# Designing a minibinder for an Hsp90 activator homologue

A surface that mixes oily side chains with polar loops asks two things of a binder. Nonpolar groups need close packing, while polar groups that lose their water need new hydrogen-bond partners. The target here, a Rheinheimera protein containing an Activator of Hsp90 ATPase homologue 1/2-like C-terminal domain, presents such a mixture to a 68-residue minibinder.

Target sequence: MPHQTILLEVSHCFEFDAGIVFDCWLDEHRAGRWMFATPTGKLQQIDIDARVGGRYKMIEHRNGVDVLHTGEYHLIDRPQQLLFSFSTESDSPEPDLVRILITPMPFGCELTLRHQMSAQWQPHQQKIVEGWTNVLVGLSAELNRSGGANSLD

Starting binder: MEKLEYEGEPRYEGKEYELVIYDDRVELYIGENVTVYKSLADFLRKIKREDPELSRVIMYALKPYLMF

Structure prediction before any mutation:
Amino acid sequence: MPHQTILLEVSHCFEFDAGIVFDCWLDEHRAGRWMFATPTGKLQQIDIDARVGGRYKMIEHRNGVDVLHTGEYHLIDRPQQLLFSFSTESDSPEPDLVRILITPMPFGCELTLRHQMSAQWQPHQQKIVEGWTNVLVGLSAELNRSGGANSLD
Amino acid sequence: MEKLEYEGEPRYEGKEYELVIYDDRVELYIGENVTVYKSLADFLRKIKREDPELSRVIMYALKPYLMF
């Protein structure tokens, strides 16, 4: 029901073209280094089927626990918009929705992430915002290490 | 994982539960009953085996801590 959801928003500016930033979200060979990666975690599995109706799956082993991130791509509108479902369980009855919006800027782009989830998570809202902020900072670090070399538009 | 205290869990089968996570143990409270586990990993492994439905509820409640 619509009144039982909340919408979280995080923004981050990048000194790279929108296409370069967008492609990092769908790049199976790069994503494991920045997306949901923890300093001491061990990547166990990463699969990205980057098409509408395709699914992604990432498993990182952390402190004796396998942590799953999985979902389905609902919209892939390069380089402006990506919409996907998001869950830490395979059969979540009410998966979250995450929308990535990328706006070009004179010297890069601004990424706005919107995460729709059950209102039951409202007490944890600040922790979730902090988590996404760290993910986007990690993306900046990954791009700075690589210089954005792998994007061809 | 850092030492943390997690309380106010969603209801499970009409019962309230509280999960408290310490660096050296995990405590699960269901009503007046407490069960102690040696670690989060030990807890998740055992609860998945012993009560798969509670395991699913707890994994979902841990979402903010496992999401990132």
């Amino acid at each position: 029901m619509p009144h039982q959801t909340i919408l979280l928003e995080v923004s981050h500016c990048f000194e790279f073209d929108a296409g370069i930033v967008f492609d990092c979200w769908l790049d199976e060979h790069r994503a494991g280094r920045w997306m949901f990666a923890t300093p001491t975690g061990k990547l166990q599995q990463i699969d990205i089927d980057a098409r509408v109706g395709g699914r992604y799956k990432m498993i990182e082993h952390r402190n004796g626990v396998d942590v799953l991130h999985t979902g389905e791509y609902h919209l892939i509108d390069r380089p402006q918009q990506l919409l996907f479902s998001f869950s830490t369980e395979s059969d979540s009855p009410e998966p979250d929705l995450v929308r990535i919006l990328i706006t070009p800027m004179p010297f890069g782009c601004e990424l706005t992430l919107r995460h729709q989830m059950s209102a039951q998570w409202q007490p944890h809202q600040q922790k979730i915002v902090e988590g996404w902020t760290n993910v986007l900072v990690g993306l900046s670090a990954e791009l700075n290490r690589s210089g954005g070399a792998n994007s061809l538009d | 994982m850092e030492k943390l205290e997690y309380e106010g869990e969603p209801r499970y089968e009409g019962k309230e539960y509280e999960l408290v996570i310490y660096d050296d143990r995990v405590e699960l409270y269901i009503g007046e009953n407490v069960t102690v586990y040696k670690s989060l990993a030990d807890f998740l492994r055992k609860i998945k085996r012993e009560d798969p439905e509670l395991s699913r509820v707890i994994m979902y409640a841990l979402k903010p801590y496992l999401m990132f």

All structures and outcomes here are computed, and none has been measured in the lab. Each trial makes one mutation in the best design so far, beginning with a starting binder that the model cannot place confidently on the target.

## The binder's helices, tail and first strand

Per the model, A61G in the binder's second helix probably leaves recognition of the target unchanged. Glycine removes a methyl group and loosens the backbone, but the placement is uncertain with either residue. Alanine stays.

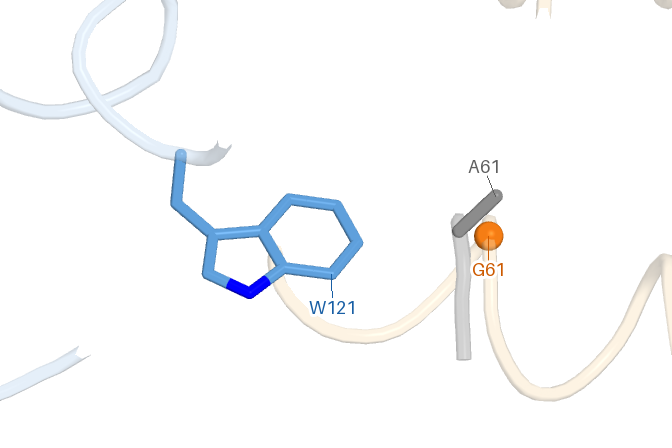
A61G near target W121, with the old side chain in gray, the new one in orange and target residues in blue. Each close-up shows one of several predicted models, with close polar atoms joined by dashes; a bond that most other predictions lack is treated as absent in the text.

The predicted effect of F68Y, at the binder's last residue, is weaker binding. Tyrosine adds a hydroxyl to the ring, which could be costly if buried without a partner. With no trustworthy pose for either version, that remains a guess. Phenylalanine is kept.

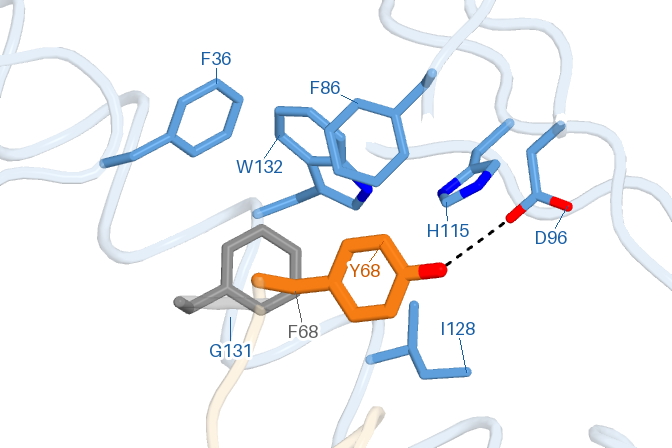
F68Y with target F36, F86, D96, H115, I128, G131 and W132.

With L66G, in helix 2, the binder's predicted hold on the target is weaker. Neither version docks convincingly, so contacts cannot explain the loss. Replacing a large, helix-friendly side chain with glycine may destabilize the binder itself. Leucine remains.

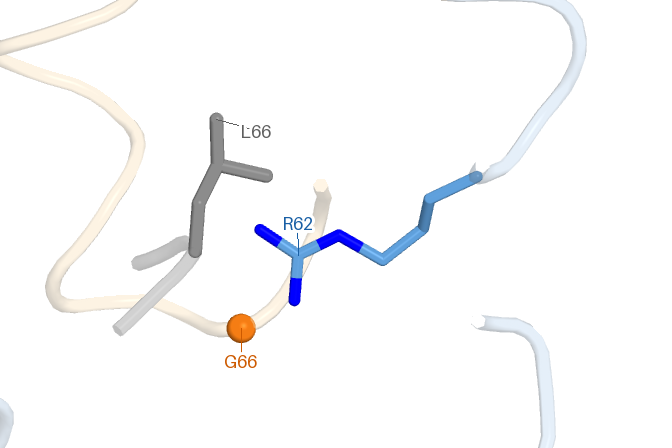
L66G near target R62, with the old binder laid onto the new pose.

Carrying L44F in helix 1, the binder is expected to bind about as well as the best design so far. The new ring rests against target V65, whereas the leucine version has no reliable placement. That nonpolar contact brings no clear benefit, and the mutation is dropped.

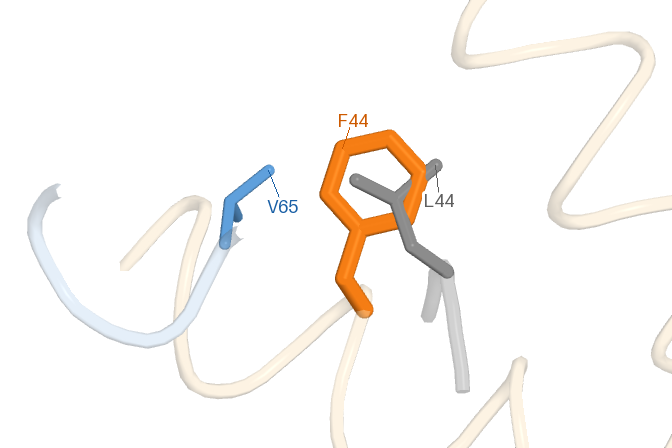
L44F beside target V65.

In simulations, the Y60N variant is predicted to bind about as favorably as the best design so far. A large aromatic residue in helix 2 becomes a small amide, but both poses are too uncertain to say what either touches. Tyrosine stays.

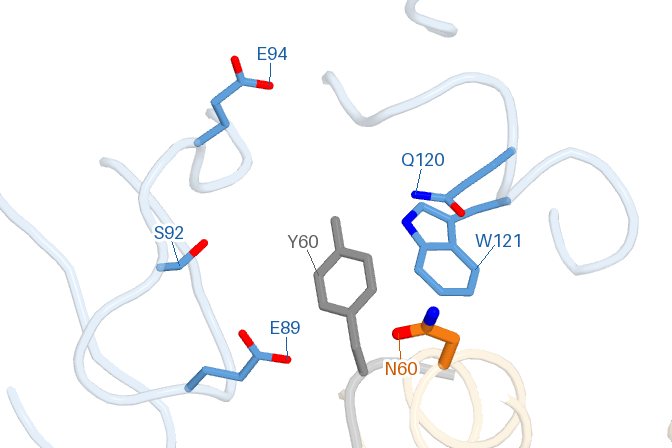
Y60N with target E89, S92, E94, Q120 and W121.

For F68Q, predicted affinity falls, and the mutation is rejected. Again there is no dependable pose to inspect. Still, tyrosine and glutamine both add polarity to the binder's tail and both fare worse, which suggests a preference for a purely nonpolar side chain.

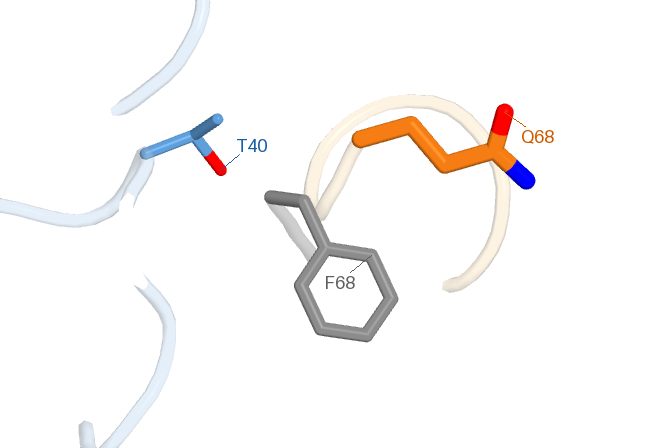
F68Q near target T40, with the old binder laid onto the new pose.

According to the model, Y6H in strand 1 probably makes little difference to recognition. Histidine offers a smaller, more polar ring, yet the binder's position on the target remains unresolved. The starting sequence is still the best design so far.

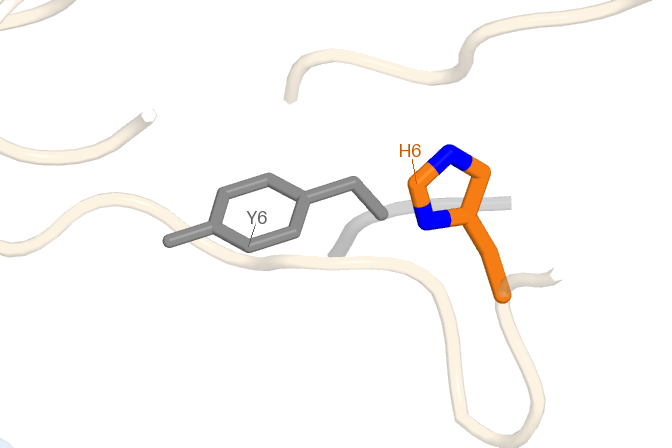
Y6H, with the old binder laid onto the new pose and no target residue close enough to draw.

## The start of the binder's first helix

A41G is expected to strengthen binding. Where the alanine version has no settled pose, binder G41 forms a backbone-to-backbone hydrogen bond with N63, in a target loop. Removing the methyl group plausibly lets the two main chains approach closely enough to pair. Glycine usually costs some helix stability, but here the trade appears worthwhile, and A41G is carried forward.

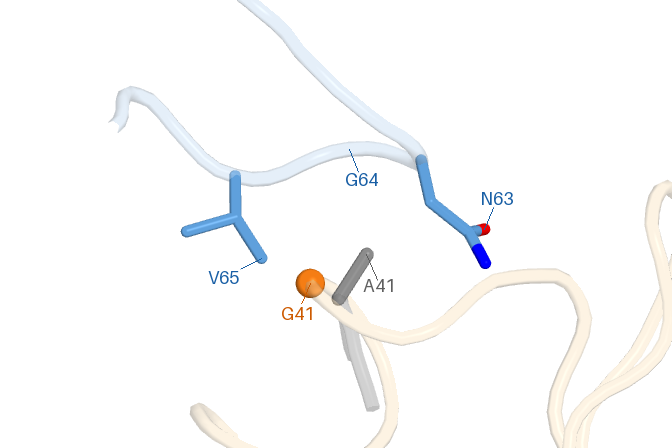
A41G with target N63, G64 and V65.

Adding S39N, in the binder loop just before helix 1, tightens the predicted hold on the target. Serine only grazes target N63 and G64, while asparagine packs against N63. Its longer, still polar side chain seems well suited to reaching a polar loop.

Elsewhere, binder K63 gains packing against target H124, so the benefit may extend beyond the mutated site. The best design so far now carries A41G and S39N.

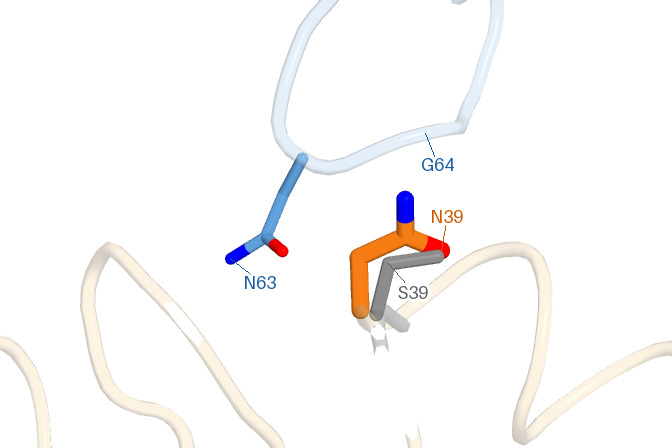
S39N with target N63 and G64.

## The binder's second helix and the target's helical face

With Y60F, the binder is predicted to be neither stronger nor weaker than the best design so far. Binder Y60 hydrogen-bonds to the backbone of target Q120, packs against W121 and H124, and uses its own backbone to hydrogen-bond to H124. Phenylalanine loses only the Q120 bond.

The hydroxyl therefore looks dispensable, perhaps because bonding to the target merely replaces bonding to water. With nothing gained, tyrosine stays.

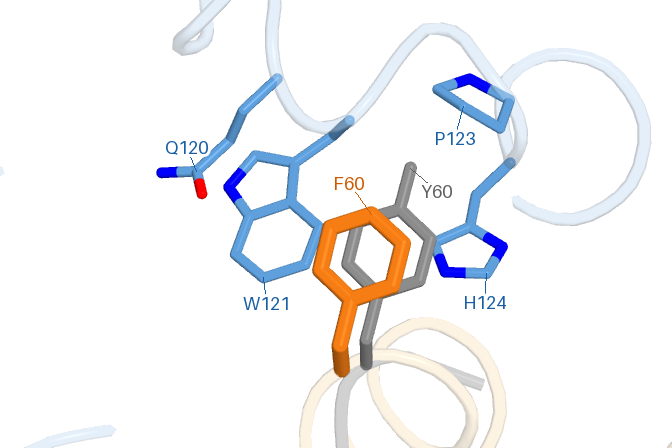
Y60F with target Q120, W121, P123 and H124.

## The binder's strands and supporting positions

In simulations of the complex, the P10G variant is predicted to bind more favorably than the best design so far. Neither residue makes lasting contact with the target from this spot in strand 1. The gains appear elsewhere: binder E5 hydrogen-bonds to target N63, and binder P64 packs against target I128.

Proline restricts the backbone and lacks the amide hydrogen used in strand pairing, so removing it may let the binder settle into a better fit. P10G joins A41G and S39N.

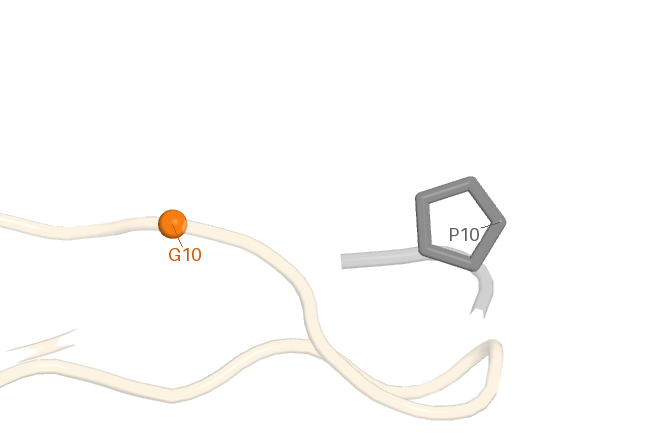
P10G, with the old binder laid onto the new pose and no target residue close enough to draw.

Predicted affinity holds steady with I30V in strand 3. Valine is one carbon shorter but keeps the branched shape that strands favor, and neither residue engages the target consistently. Isoleucine is retained.

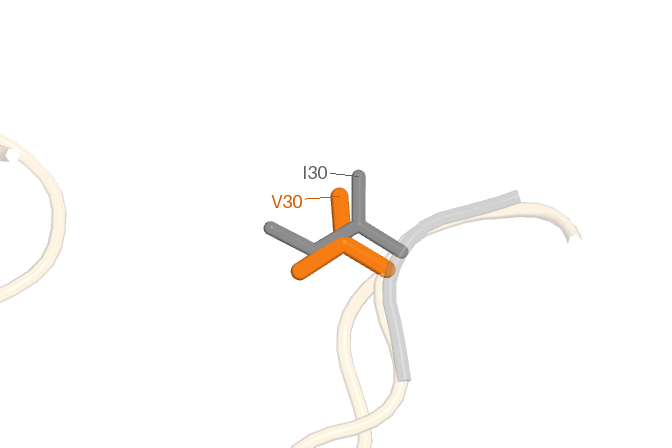
I30V, with no target residue close enough to draw.

Per the model, G8T in strand 1 probably leaves recognition intact. Glycine has no persistent target contact, and threonine just brushes target K127. So light a touch apparently adds little, and the mutation is not adopted.

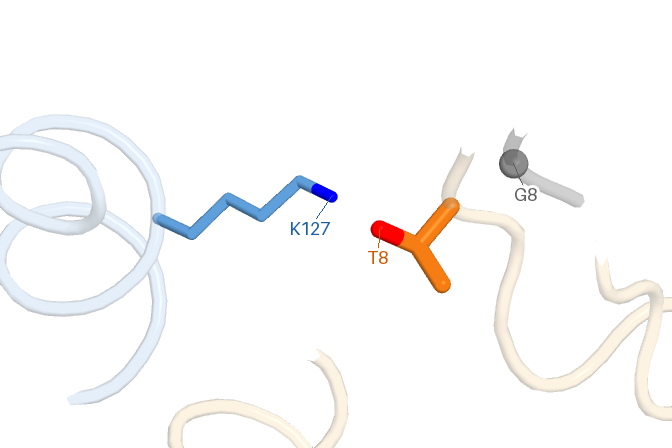
G8T near target K127.

The expected effect of Y12F, also in strand 1, is that binding stays much the same. Neither ring has a stable partner on the target, so removing the hydroxyl costs no interface bond. Tyrosine remains.

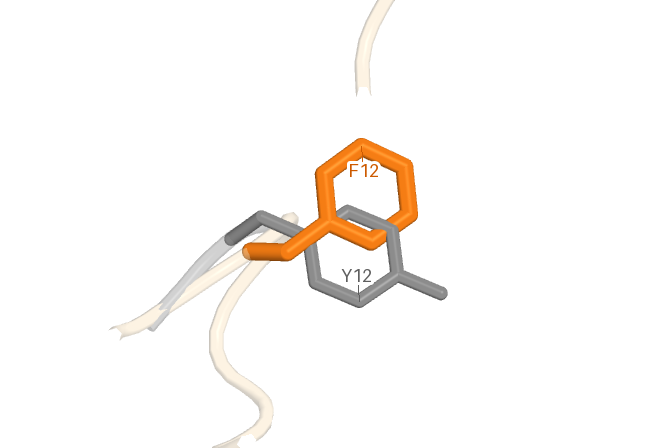
Y12F, with no target residue close enough to draw.

In the E2S variant, the binder's computed hold on the target is essentially unchanged. The mutation removes a negative charge from the loop at the binder's N-terminus, where neither side chain keeps contact with the target. Glutamate stays.

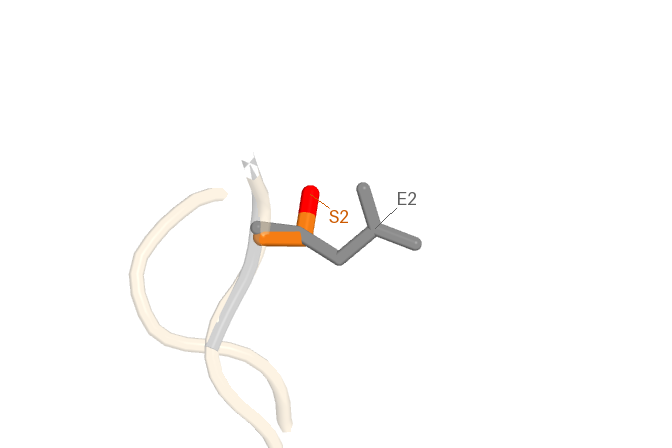
E2S, with no target residue close enough to draw.

## Along the binder's first helix

Carrying I47V, the binder is probably on a par with the best design so far. This part of helix 1 makes no sustained target contact with either residue, and the loss of one carbon seems tolerated. Isoleucine is kept.

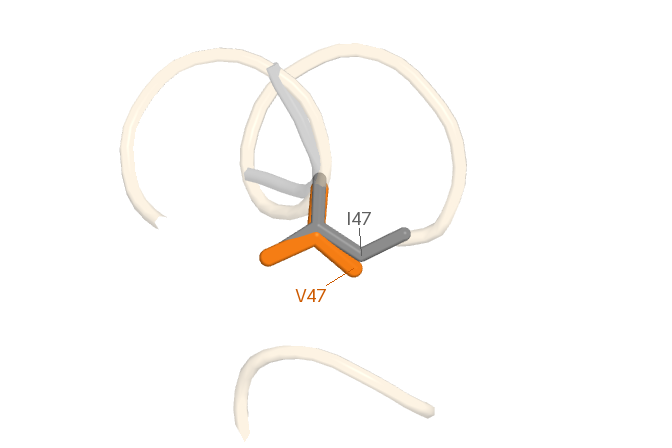
I47V, with no target residue close enough to draw.

In simulations, the L40I variant is predicted to bind far less favorably than the best design so far. Binder L40 packs against target N63 and V65, and its backbone hydrogen-bonds to both the backbone and the side chain of N63. Isoleucine keeps only the packing against N63.

The losses spread, as binder E5 and Y22 lose their hydrogen bonds to target N63 and binder N39 loses its packing there. New contacts do not compensate: binder R45 bonds to the backbone of target G64, and binder Y60 gains packing and a hydrogen bond with target Q120.

Leucine and isoleucine have the same atoms, but isoleucine branches right next to the backbone. That bulk probably disturbs the close approach to the target loop on which several contacts depend. Leucine stays.

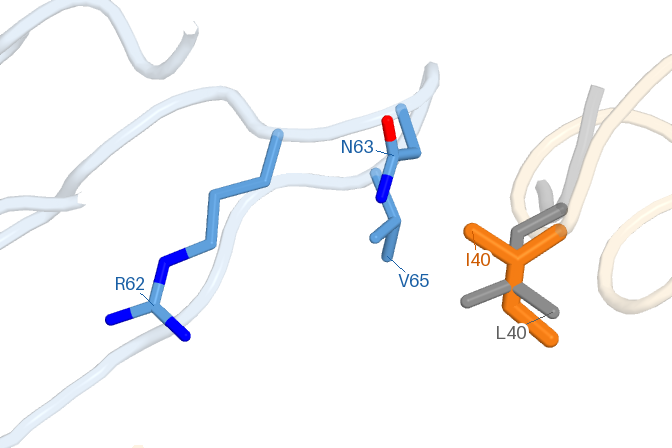
L40I with target R62, N63 and V65.

## The resulting interface

The best design overall carries P10G, S39N and A41G. It is predicted to bind far better than the starting sequence, and its modelled interface is confident.

Final binder: MEKLEYEGEGRYEGKEYELVIYDDRVELYIGENVTVYKNLGDFLRKIKREDPELSRVIMYALKPYLMF

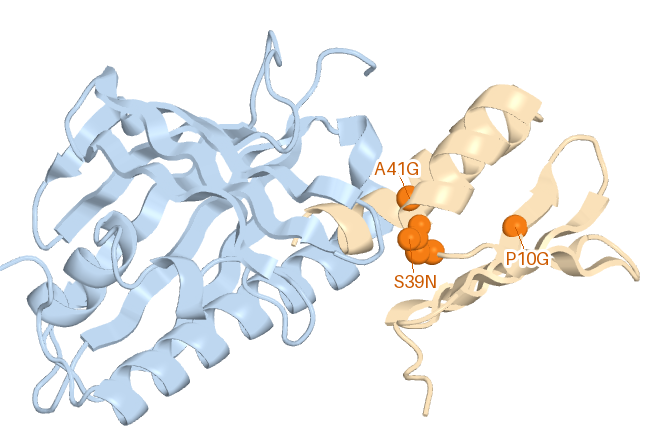
The whole final complex, with the target in pale blue, the binder in pale orange and side chains that differ from the start as orange spheres.

## What this target wants from a binder

The predictions favor a close fit around target N63. Binder L40 and G41 pair with its backbone, E5 and the backbone of Y22 add hydrogen bonds, and N39 packs against it. The preferred combination is asparagine at binder position 39, leucine at 40, where it also reaches target V65, and glycine at 41.

On the target's helical face, binder Y60 and K63 pack against W121 and H124, while binder P64 meets H124, K127 and I128. Either tyrosine or phenylalanine serves at position 60 in the modelled complex.

The binder's C-terminal end supplies nonpolar bulk. Binder M67 packs against target F86, H115 and I128, and binder F68 against F36, I128, G131, W132 and V135. Their backbones hydrogen-bond to target H69 and R62, respectively. This largely oily setting fits the earlier preference for phenylalanine at 68, although those comparisons lacked reliable poses. Binder positions 5, 22, 63, 64 and 67 were never varied, so their roles rest on modelled contacts alone.

Above all, the predictions argue against isoleucine at binder position 40. They also disfavor added polarity at 68 and glycine at 66, and they prefer glycine to proline at 10, even though that position makes no steady contact with the target.